# Side chains at the interface of a minibinder and an SprT-like protein

Our target is a bacterial SprT-like domain-containing protein.

Target sequence: MMRDDKWLIRELDQIWSRYFCDVAKINKVIIKFGRRARTRLGSIKKQDNGSSLILINGLLKDLNIPDFIVQATIAHELTHYAHGFSSSHERQFKYPHKGGVVSKEMQTRGLEDILYLQKKWLKENWISYLNKNYPAKPSPGRRKRKKRFIFVFR

Starting minibinder sequence: MNLFKHFSLEVVEKNRKKMIKELKRIFSEEKIEELVKLLDSMEEHDLEADKEALKKIKEMFPDALKEQMLALNKLLFIVFGIKELKEAEK

Predicted starting complex, target first:
Amino acid sequence: MMRDDKWLIRELDQIWSRYFCDVAKINKVIIKFGRRARTRLGSIKKQDNGSSLILINGLLKDLNIPDFIVQATIAHELTHYAHGFSSSHERQFKYPHKGGVVSKEMQTRGLEDILYLQKKWLKENWISYLNKNYPAKPSPGRRKRKKRFIFVFR
Amino acid sequence: MNLFKHFSLEVVEKNRKKMIKELKRIFSEEKIEELVKLLDSMEEHDLEADKEALKKIKEMFPDALKEQMLALNKLLFIVFGIKELKEAEK
Repeated sequence: MMRDDKWLIRELDQIWSRYFCDVAKINKVIIKFGRRARTRLGSIKKQDNGSSLILINGLLKDLNIPDFIVQATIAHELTHYAHGFSSSHERQFKYPHKGGVVSKEMQTRGLEDILYLQKKWLKENWISYLNKNYPAKPSPGRRKRKKRFIFVFR
Repeated sequence: MNLFKHFSLEVVEKNRKKMIKELKRIFSEEKIEELVKLLDSMEEHDLEADKEALKKIKEMFPDALKEQMLALNKLLFIVFGIKELKEAEK
């Protein structure tokens, strides 16, 4: 059984109404699952038609991944929207991530615990999950390059 | 939605006490006790109850600054979270 876009729409509405109730939806905002990816969990972009599109990593459709992973990702993208990035709201910062502005905003809005759970789970489980469910493949037509990735555990 | 479902009731109850104490330093003890009574009295704690409670908080604290309002909202989330945790134990 997998999550679908209807579930995402409900989660976005609930998170917005509760934790971002002061942030007006001043342009159309669309949310859906996008491509499967090994690193990026979500993104937001402004479309040519003026809407904001939130894409959630397609791997997160899997019910074996905790719901707080998705919920924290949605809140992260809503934070960008509130800060005026990929949004019709006025930009509040020059850069979307500099100075920890997303984490600080989420903490102020009462989302620090879900952010903590997300970080902990990813640190402990994400690579194992990927190796089992979405293993890396060599690029077609190219010799596999030695990855710059360093095994980080100590 | 109960984002506290991943935590023990004991931990969340401790957070409730801490938040009430902090809010009493920002606002009056009397006003915060009135808010706690209101939130405790609400039978429902679903999304519609969240919206109603948020509306009532804004009415009770009309002069609260944005950051102060967000802090009041945190108390709502904790109180309703505790109600959901207690119902899940039944």

Every structure and outcome we look at is computed, and none rests on a binding measurement.

## The binder's N-terminal loop and helix 3

Step 1 makes two substitutions in the binder: lysine 5 to tyrosine and phenylalanine 80 to methionine. Lys5, in the N-terminal loop, forms a salt bridge with target Asp67, while Phe80, on helix 4, only grazes target Arg18. The pair scores far below the start, which remains our baseline. The calculation finds no reliable placement for this variant. Losing the salt bridge is a plausible cause, but we cannot separate the two changes.

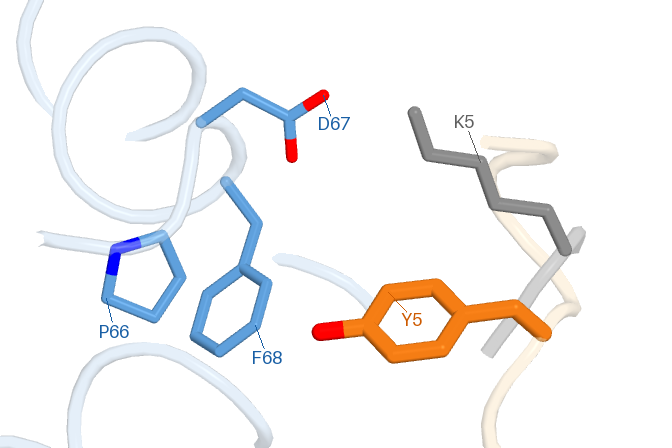
Lysine 5 to tyrosine, overlaid on the earlier pose, with the old side chain gray, the new one orange and target Pro66, Asp67 and Phe68 blue. The close-ups each come from a single predicted structure, whose polar contacts are dashed; the discussion ignores those that don't recur across predictions.

Step 2 changes methionine 1 to asparagine. Met1 lies against target Gln14 and Ile15 and makes a backbone hydrogen bond to target Arg18. The substitution is predicted to weaken binding greatly, and no dependable complex emerges. A short, polar amide probably cannot cover the helical surface that methionine reaches.

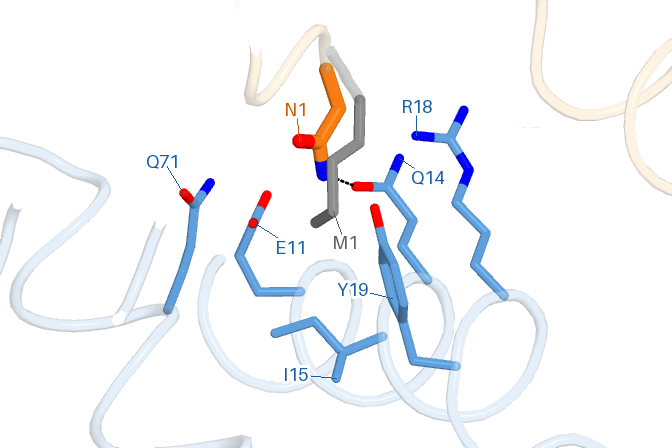
Methionine 1 to asparagine, near target Gln14, Ile15 and Arg18.

Step 3, on helix 3, changes aspartate 50 to phenylalanine. Asp50 rests against target Arg18 and forms a salt bridge with it. The variant ranks better and becomes the baseline. Phe50 keeps the packing and binder Leu47 now meets Arg18 too, although Met1 loses its hydrogen bond there. Arginine offers a flat guanidinium group and a hydrocarbon stem, and covering these with a ring may be worth more than pairing the charge.

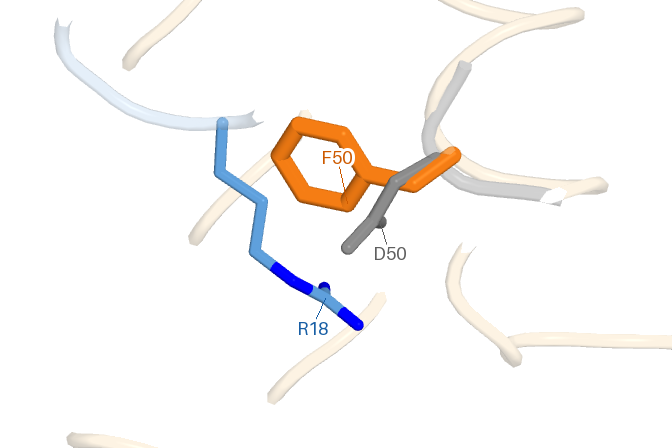
Aspartate 50 to phenylalanine, beside target Arg18.

Step 4 changes leucine 3 to valine, where the loop sits against target Tyr19 and Ile114. This scores below the baseline and is set aside. Val3 touches target Asp113 and Ile114 but misses Tyr19, and binder Met1 shifts from target Glu11 and Gln14 to Tyr19 and Gln71. Leucine's extra reach seems to help seat the loop.

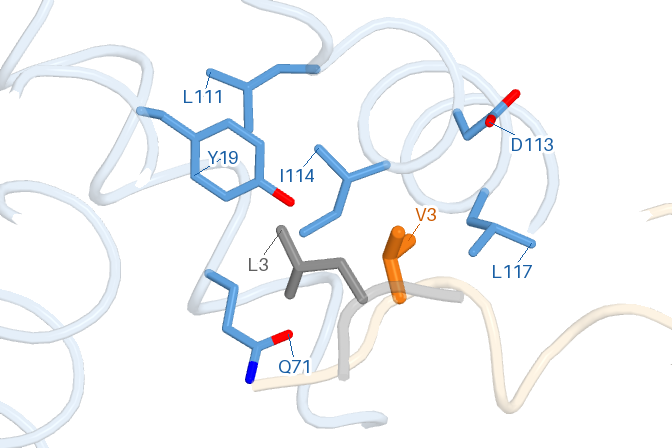
Leucine 3 to valine, among target Tyr19, Asp113 and Ile114.

## The face of helix 4

Step 5 changes leucine 70 to isoleucine. Leu70 leans on target Thr108 and Arg109. The calculation strongly disfavors the variant and cannot place it with confidence. The two side chains are the same size, so shape is the likely issue: isoleucine branches next to the backbone, which may fit this helical site poorly.

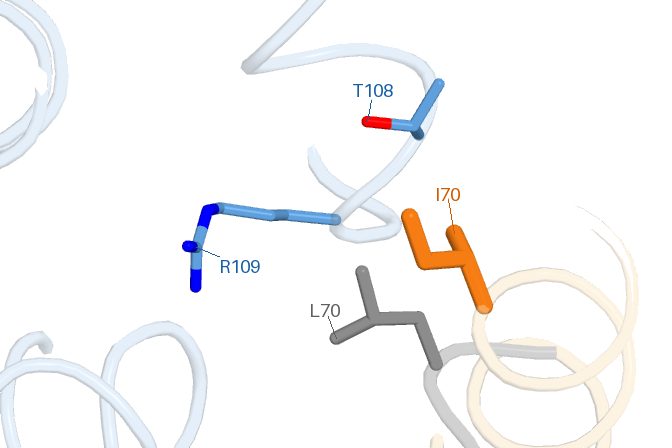
Leucine 70 to isoleucine, facing target Thr108 and Arg109.

Step 6 changes the same leucine 70 to phenylalanine, against the same two target residues. This is predicted to strengthen binding, and we carry it forward. The partners are still Thr108 and Arg109, so the gain may come from a broad ring covering them more fully, without isoleucine's early branch.

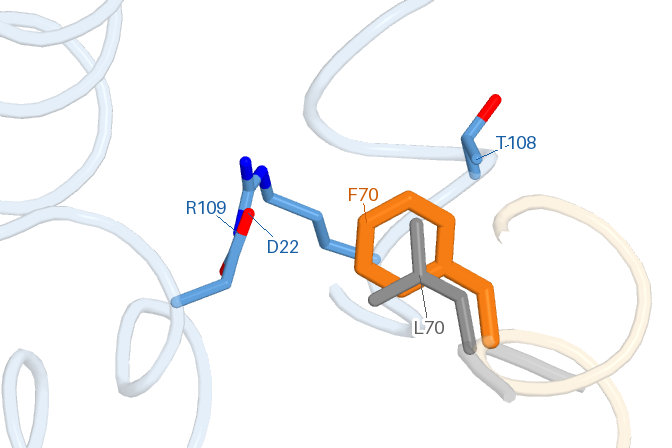
Leucine 70 to phenylalanine, with target Asp22, Thr108 and Arg109.

Step 7 combines aspartate 46 to glutamate with phenylalanine 77 to valine. Asp46, in a loop, just brushes target Arg18, whereas Phe77, on helix 4, contacts target Arg18, Tyr19 and Gly110. The combination ranks far worse, with no trustworthy pose. We might suspect the lost ring, since it made more contact, but neither change is tested alone.

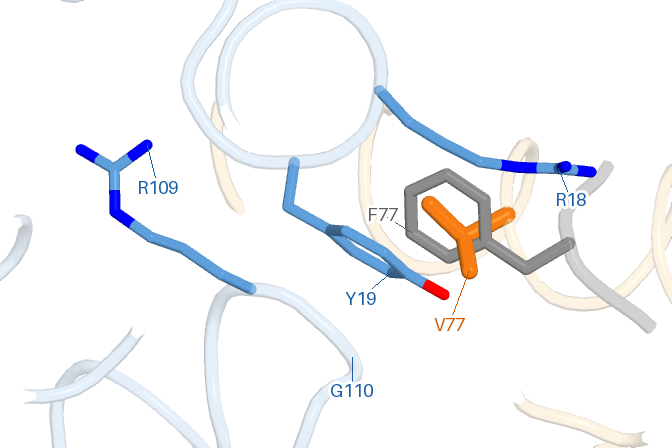
Phenylalanine 77 to valine, near target Arg18, Tyr19 and Gly110.

Step 8 makes a single substitution at that site, phenylalanine 77 to asparagine. It scores far below the baseline, and the binder's position is again uncertain. With the rest of the binder as it stands, a small amide apparently does not make up for the ring's packing.

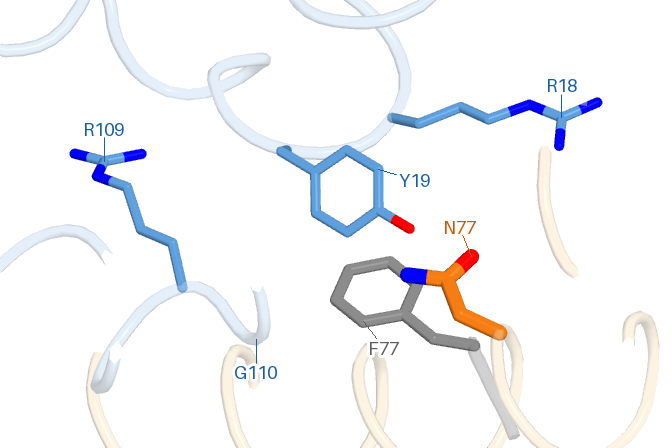
Phenylalanine 77 to asparagine, beside target Arg18, Tyr19 and Gly110.

## Contacts along the loop and both helices

Step 9 changes methionine 1 to serine. In this baseline, Met1 covers target Glu11, Gln14 and Ile15. Predicted binding weakens sharply. Ser1 makes a hydrogen bond to target Gln71 but gives up that packing. Together with the asparagine result, this suggests that position 1 needs length and nonpolar surface.

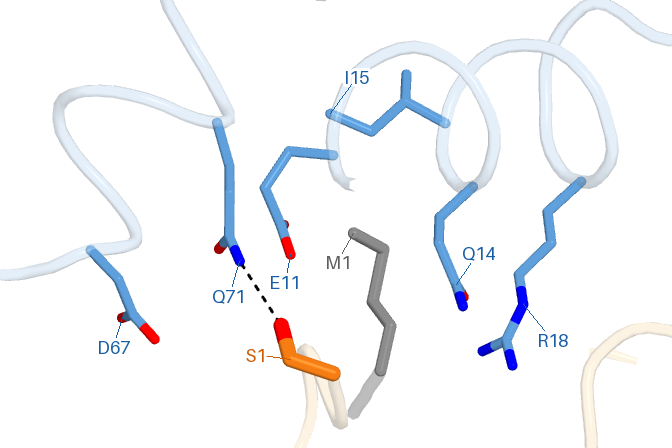
Methionine 1 to serine, with target Glu11, Gln14, Ile15 and Gln71.

Step 10 changes leucine 54 to glutamine, where helix 3 meets target Cys21. The ranking is essentially unchanged, and we keep the baseline. Gln54 only skims target Ser17, Arg18 and Cys21, while binder Lys74 and Phe77 lose touch with target Thr108 and Gly110, respectively. Those contacts appear to count for little here.

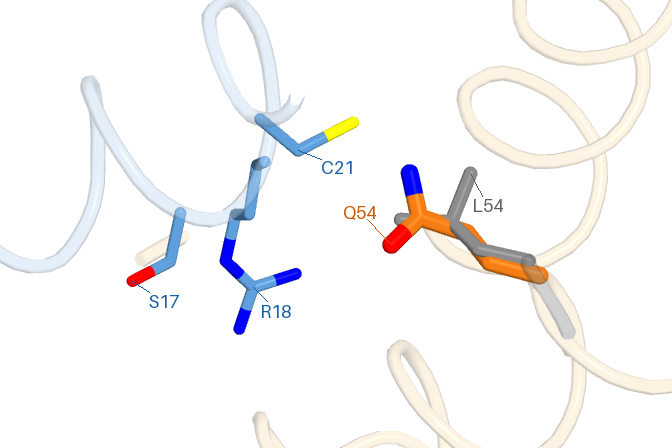
Leucine 54 to glutamine, near target Ser17, Arg18 and Cys21.

Step 11 pairs histidine 6 to serine with phenylalanine 50 to valine. His6, in the N-terminal loop, nestles against target Phe68 and Leu117, and Phe50 covers target Arg18. The pair is heavily disfavored. Ser6 scarcely reaches its partners. Val50 still meets Arg18, but binder Leu47 no longer does, and Phe77 leaves target Gly110. Shrinking either ring could be responsible.

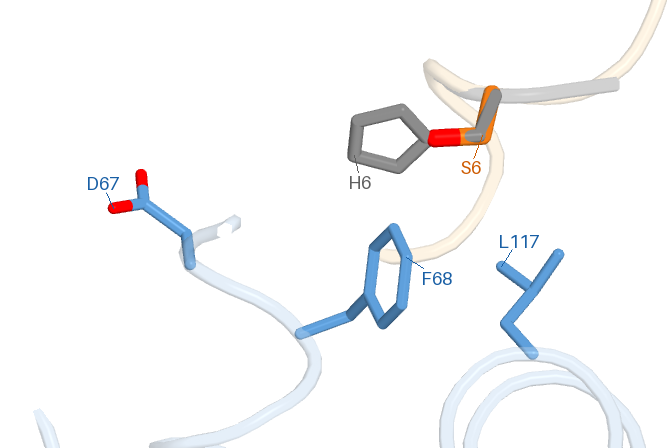
Histidine 6 to serine, facing target Asp67, Phe68 and Leu117.

Step 12 changes the binder's glutamate 67 to leucine, at a helix 4 position in marginal contact with target Thr108. The variant ranks worse. Leu67 is just as marginal, and binder Lys74 loses its packing on Thr108. That loss also occurs in step 10 without a penalty, so the contacts do not explain this result.

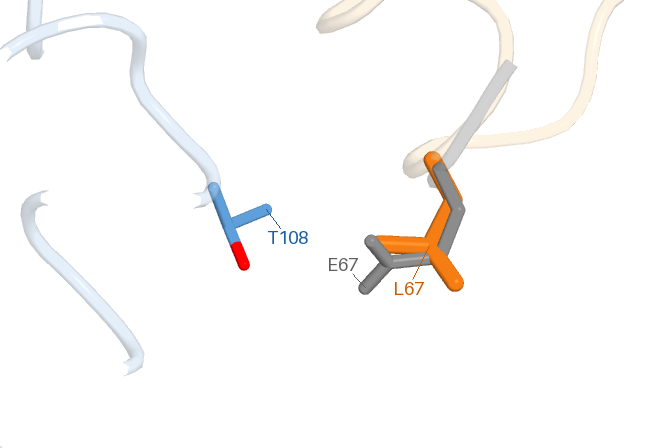
Glutamate 67 to leucine, beside target Thr108.

Step 13 changes lysine 66 to histidine, also on helix 4. Lys66 sits near the like charge of target Arg109, and in the starting design it forms a salt bridge with target Asp22. The variant scores far below the baseline and has no reliable placement. Easing the repulsion might have helped, but perhaps a long, positive side chain near Asp22 matters more.

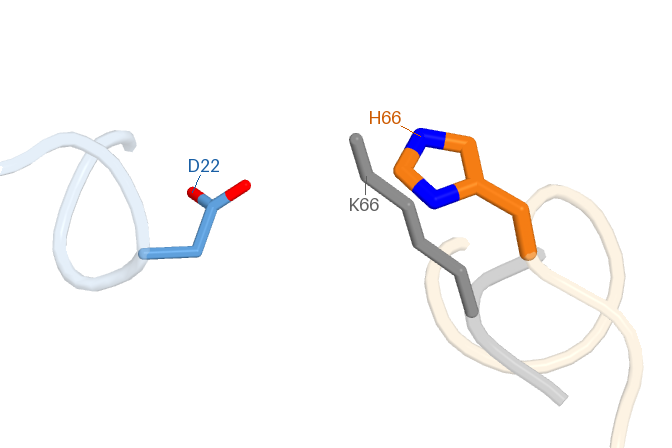
Lysine 66 to histidine, near target Asp22.

## Around target Arg18 and Phe68

Step 14 combines histidine 45 to threonine with phenylalanine 77 to asparagine. His45, in a loop, makes only glancing contact with target Arg18, and Phe77 still lies on target Arg18, Tyr19 and Gly110. The calculation favors the pair, which becomes the baseline.

Thr45 makes a backbone hydrogen bond to Arg18. Asn77 hydrogen-bonds to the backbone of Arg18 and to Tyr19, and also rests against that tyrosine. Binder Asn73 gains a bond to the Arg18 backbone and Leu3 reaches target Gln71, while Leu47 leaves Arg18 and Lys66 is no longer close to target Arg109. Recall that Asn77 alone ranks far worse against this same baseline. Its effect therefore depends on position 45, perhaps because the two changes together let a polar network form. Thr45 is not tested alone.

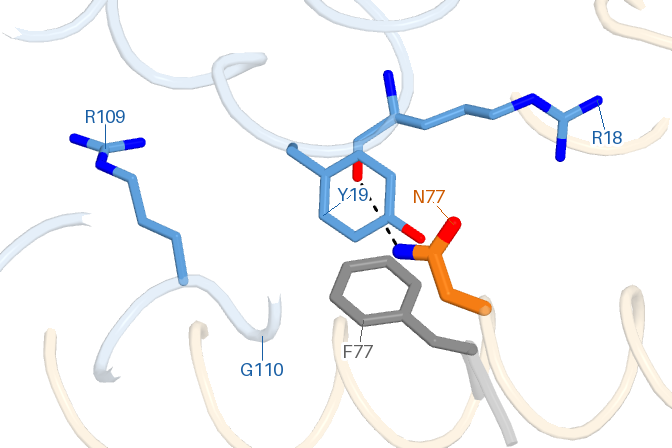
Phenylalanine 77 to asparagine, with target Arg18, Tyr19, Arg109 and Gly110.

Step 15 changes phenylalanine 70 to leucine and phenylalanine 80 to arginine. Phe70 now contacts target Asp22, Thr108 and Arg109, while Phe80 hardly reaches target Arg18. The result ranks far worse. Leu70 misses Asp22, and Arg80 puts a positive charge beside Arg18. Binder Thr45 loses its hydrogen bond and Leu47 leaves target Gln14 and Ser17, though Met1, Lys51 and Lys58 gain contacts with target Arg18, Ser17 and Asp22, respectively. Reduced packing and repulsion may both contribute.

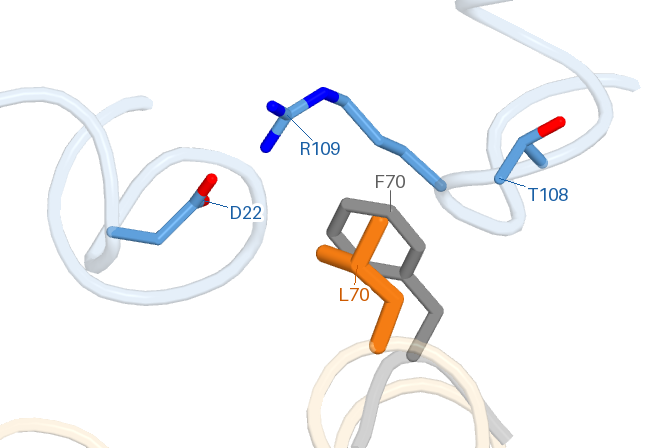
Phenylalanine 70 to leucine, facing target Asp22, Thr108 and Arg109.

Step 16 changes phenylalanine 50 to tyrosine, adding a hydroxyl to the ring over target Arg18. It scores about level with the baseline, so Phe50 stays. Tyr50 keeps the packing and hydrogen-bonds to the Arg18 backbone, while binder His6 loses target Leu117. The ring seems to do the main work, and the new bond may merely replace one with water.

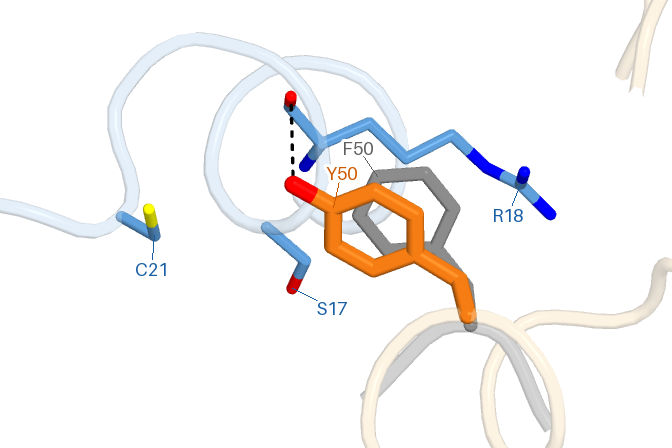
Phenylalanine 50 to tyrosine, beside target Ser17, Arg18 and Cys21.

Step 17 pairs histidine 6 to methionine with lysine 51 to serine. His6 hydrogen-bonds to target Asp67 and lies against target Phe68 and Leu117, while Lys51, on helix 3, grazes target Ser17. The pair is predicted to weaken binding greatly and gives no convincing pose. Methionine cannot reproduce histidine's polar ring, which is a possible cause, though Ser51 may share responsibility.

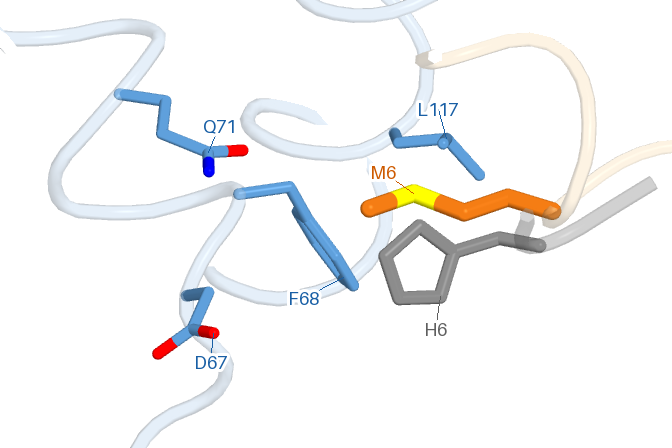
Histidine 6 to methionine, among target Asp67, Phe68, Gln71 and Leu117.

## The interface as a whole

The best design overall comes from step 14 and carries Thr45, Phe50, Phe70 and Asn77. It ranks far better than the start, and its interface is predicted with confidence.

Final sequence: MNLFKHFSLEVVEKNRKKMIKELKRIFSEEKIEELVKLLDSMEETDLEAFKEALKKIKEMFPDALKEQMFALNKLLNIVFGIKELKEAEK

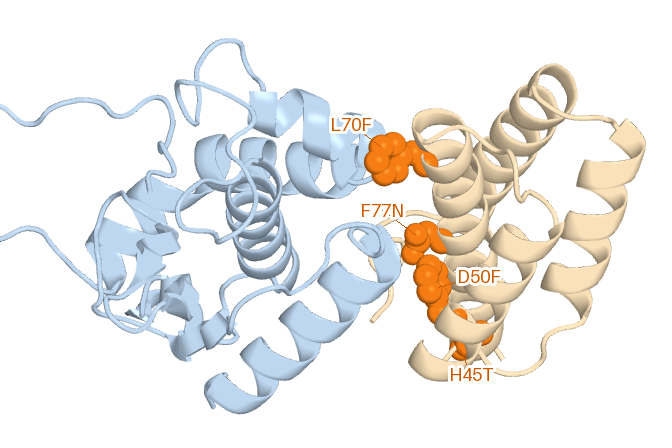
The final complex, with the target pale blue, the binder pale orange and the side chains that differ from the start as orange spheres.

So what does this target want? In the binder's N-terminal loop, the predictions favor long nonpolar side chains: Met1 against target Gln14 and Ile15, and Leu3 against target Tyr19 and Ile114. They also support keeping a positive Lys5 by target Asp67 and the His6 ring by target Phe68 and Leu117, although that evidence comes from paired substitutions.

On the binder's helices, they favor an aromatic ring at position 50, either phenylalanine or tyrosine, over target Arg18, along with phenylalanine at 70 against target Thr108 and Arg109, and lysine at 66. Position 54 tolerates glutamine. Asn77, bonded to target Arg18 and Tyr19, is favored when Thr45 accompanies it; otherwise phenylalanine ranks far better there.

The predictions argue against short polar residues at binder position 1, valine at 3, leucine at 67 and isoleucine at 70, and, less certainly, against a positive charge next to target Arg18.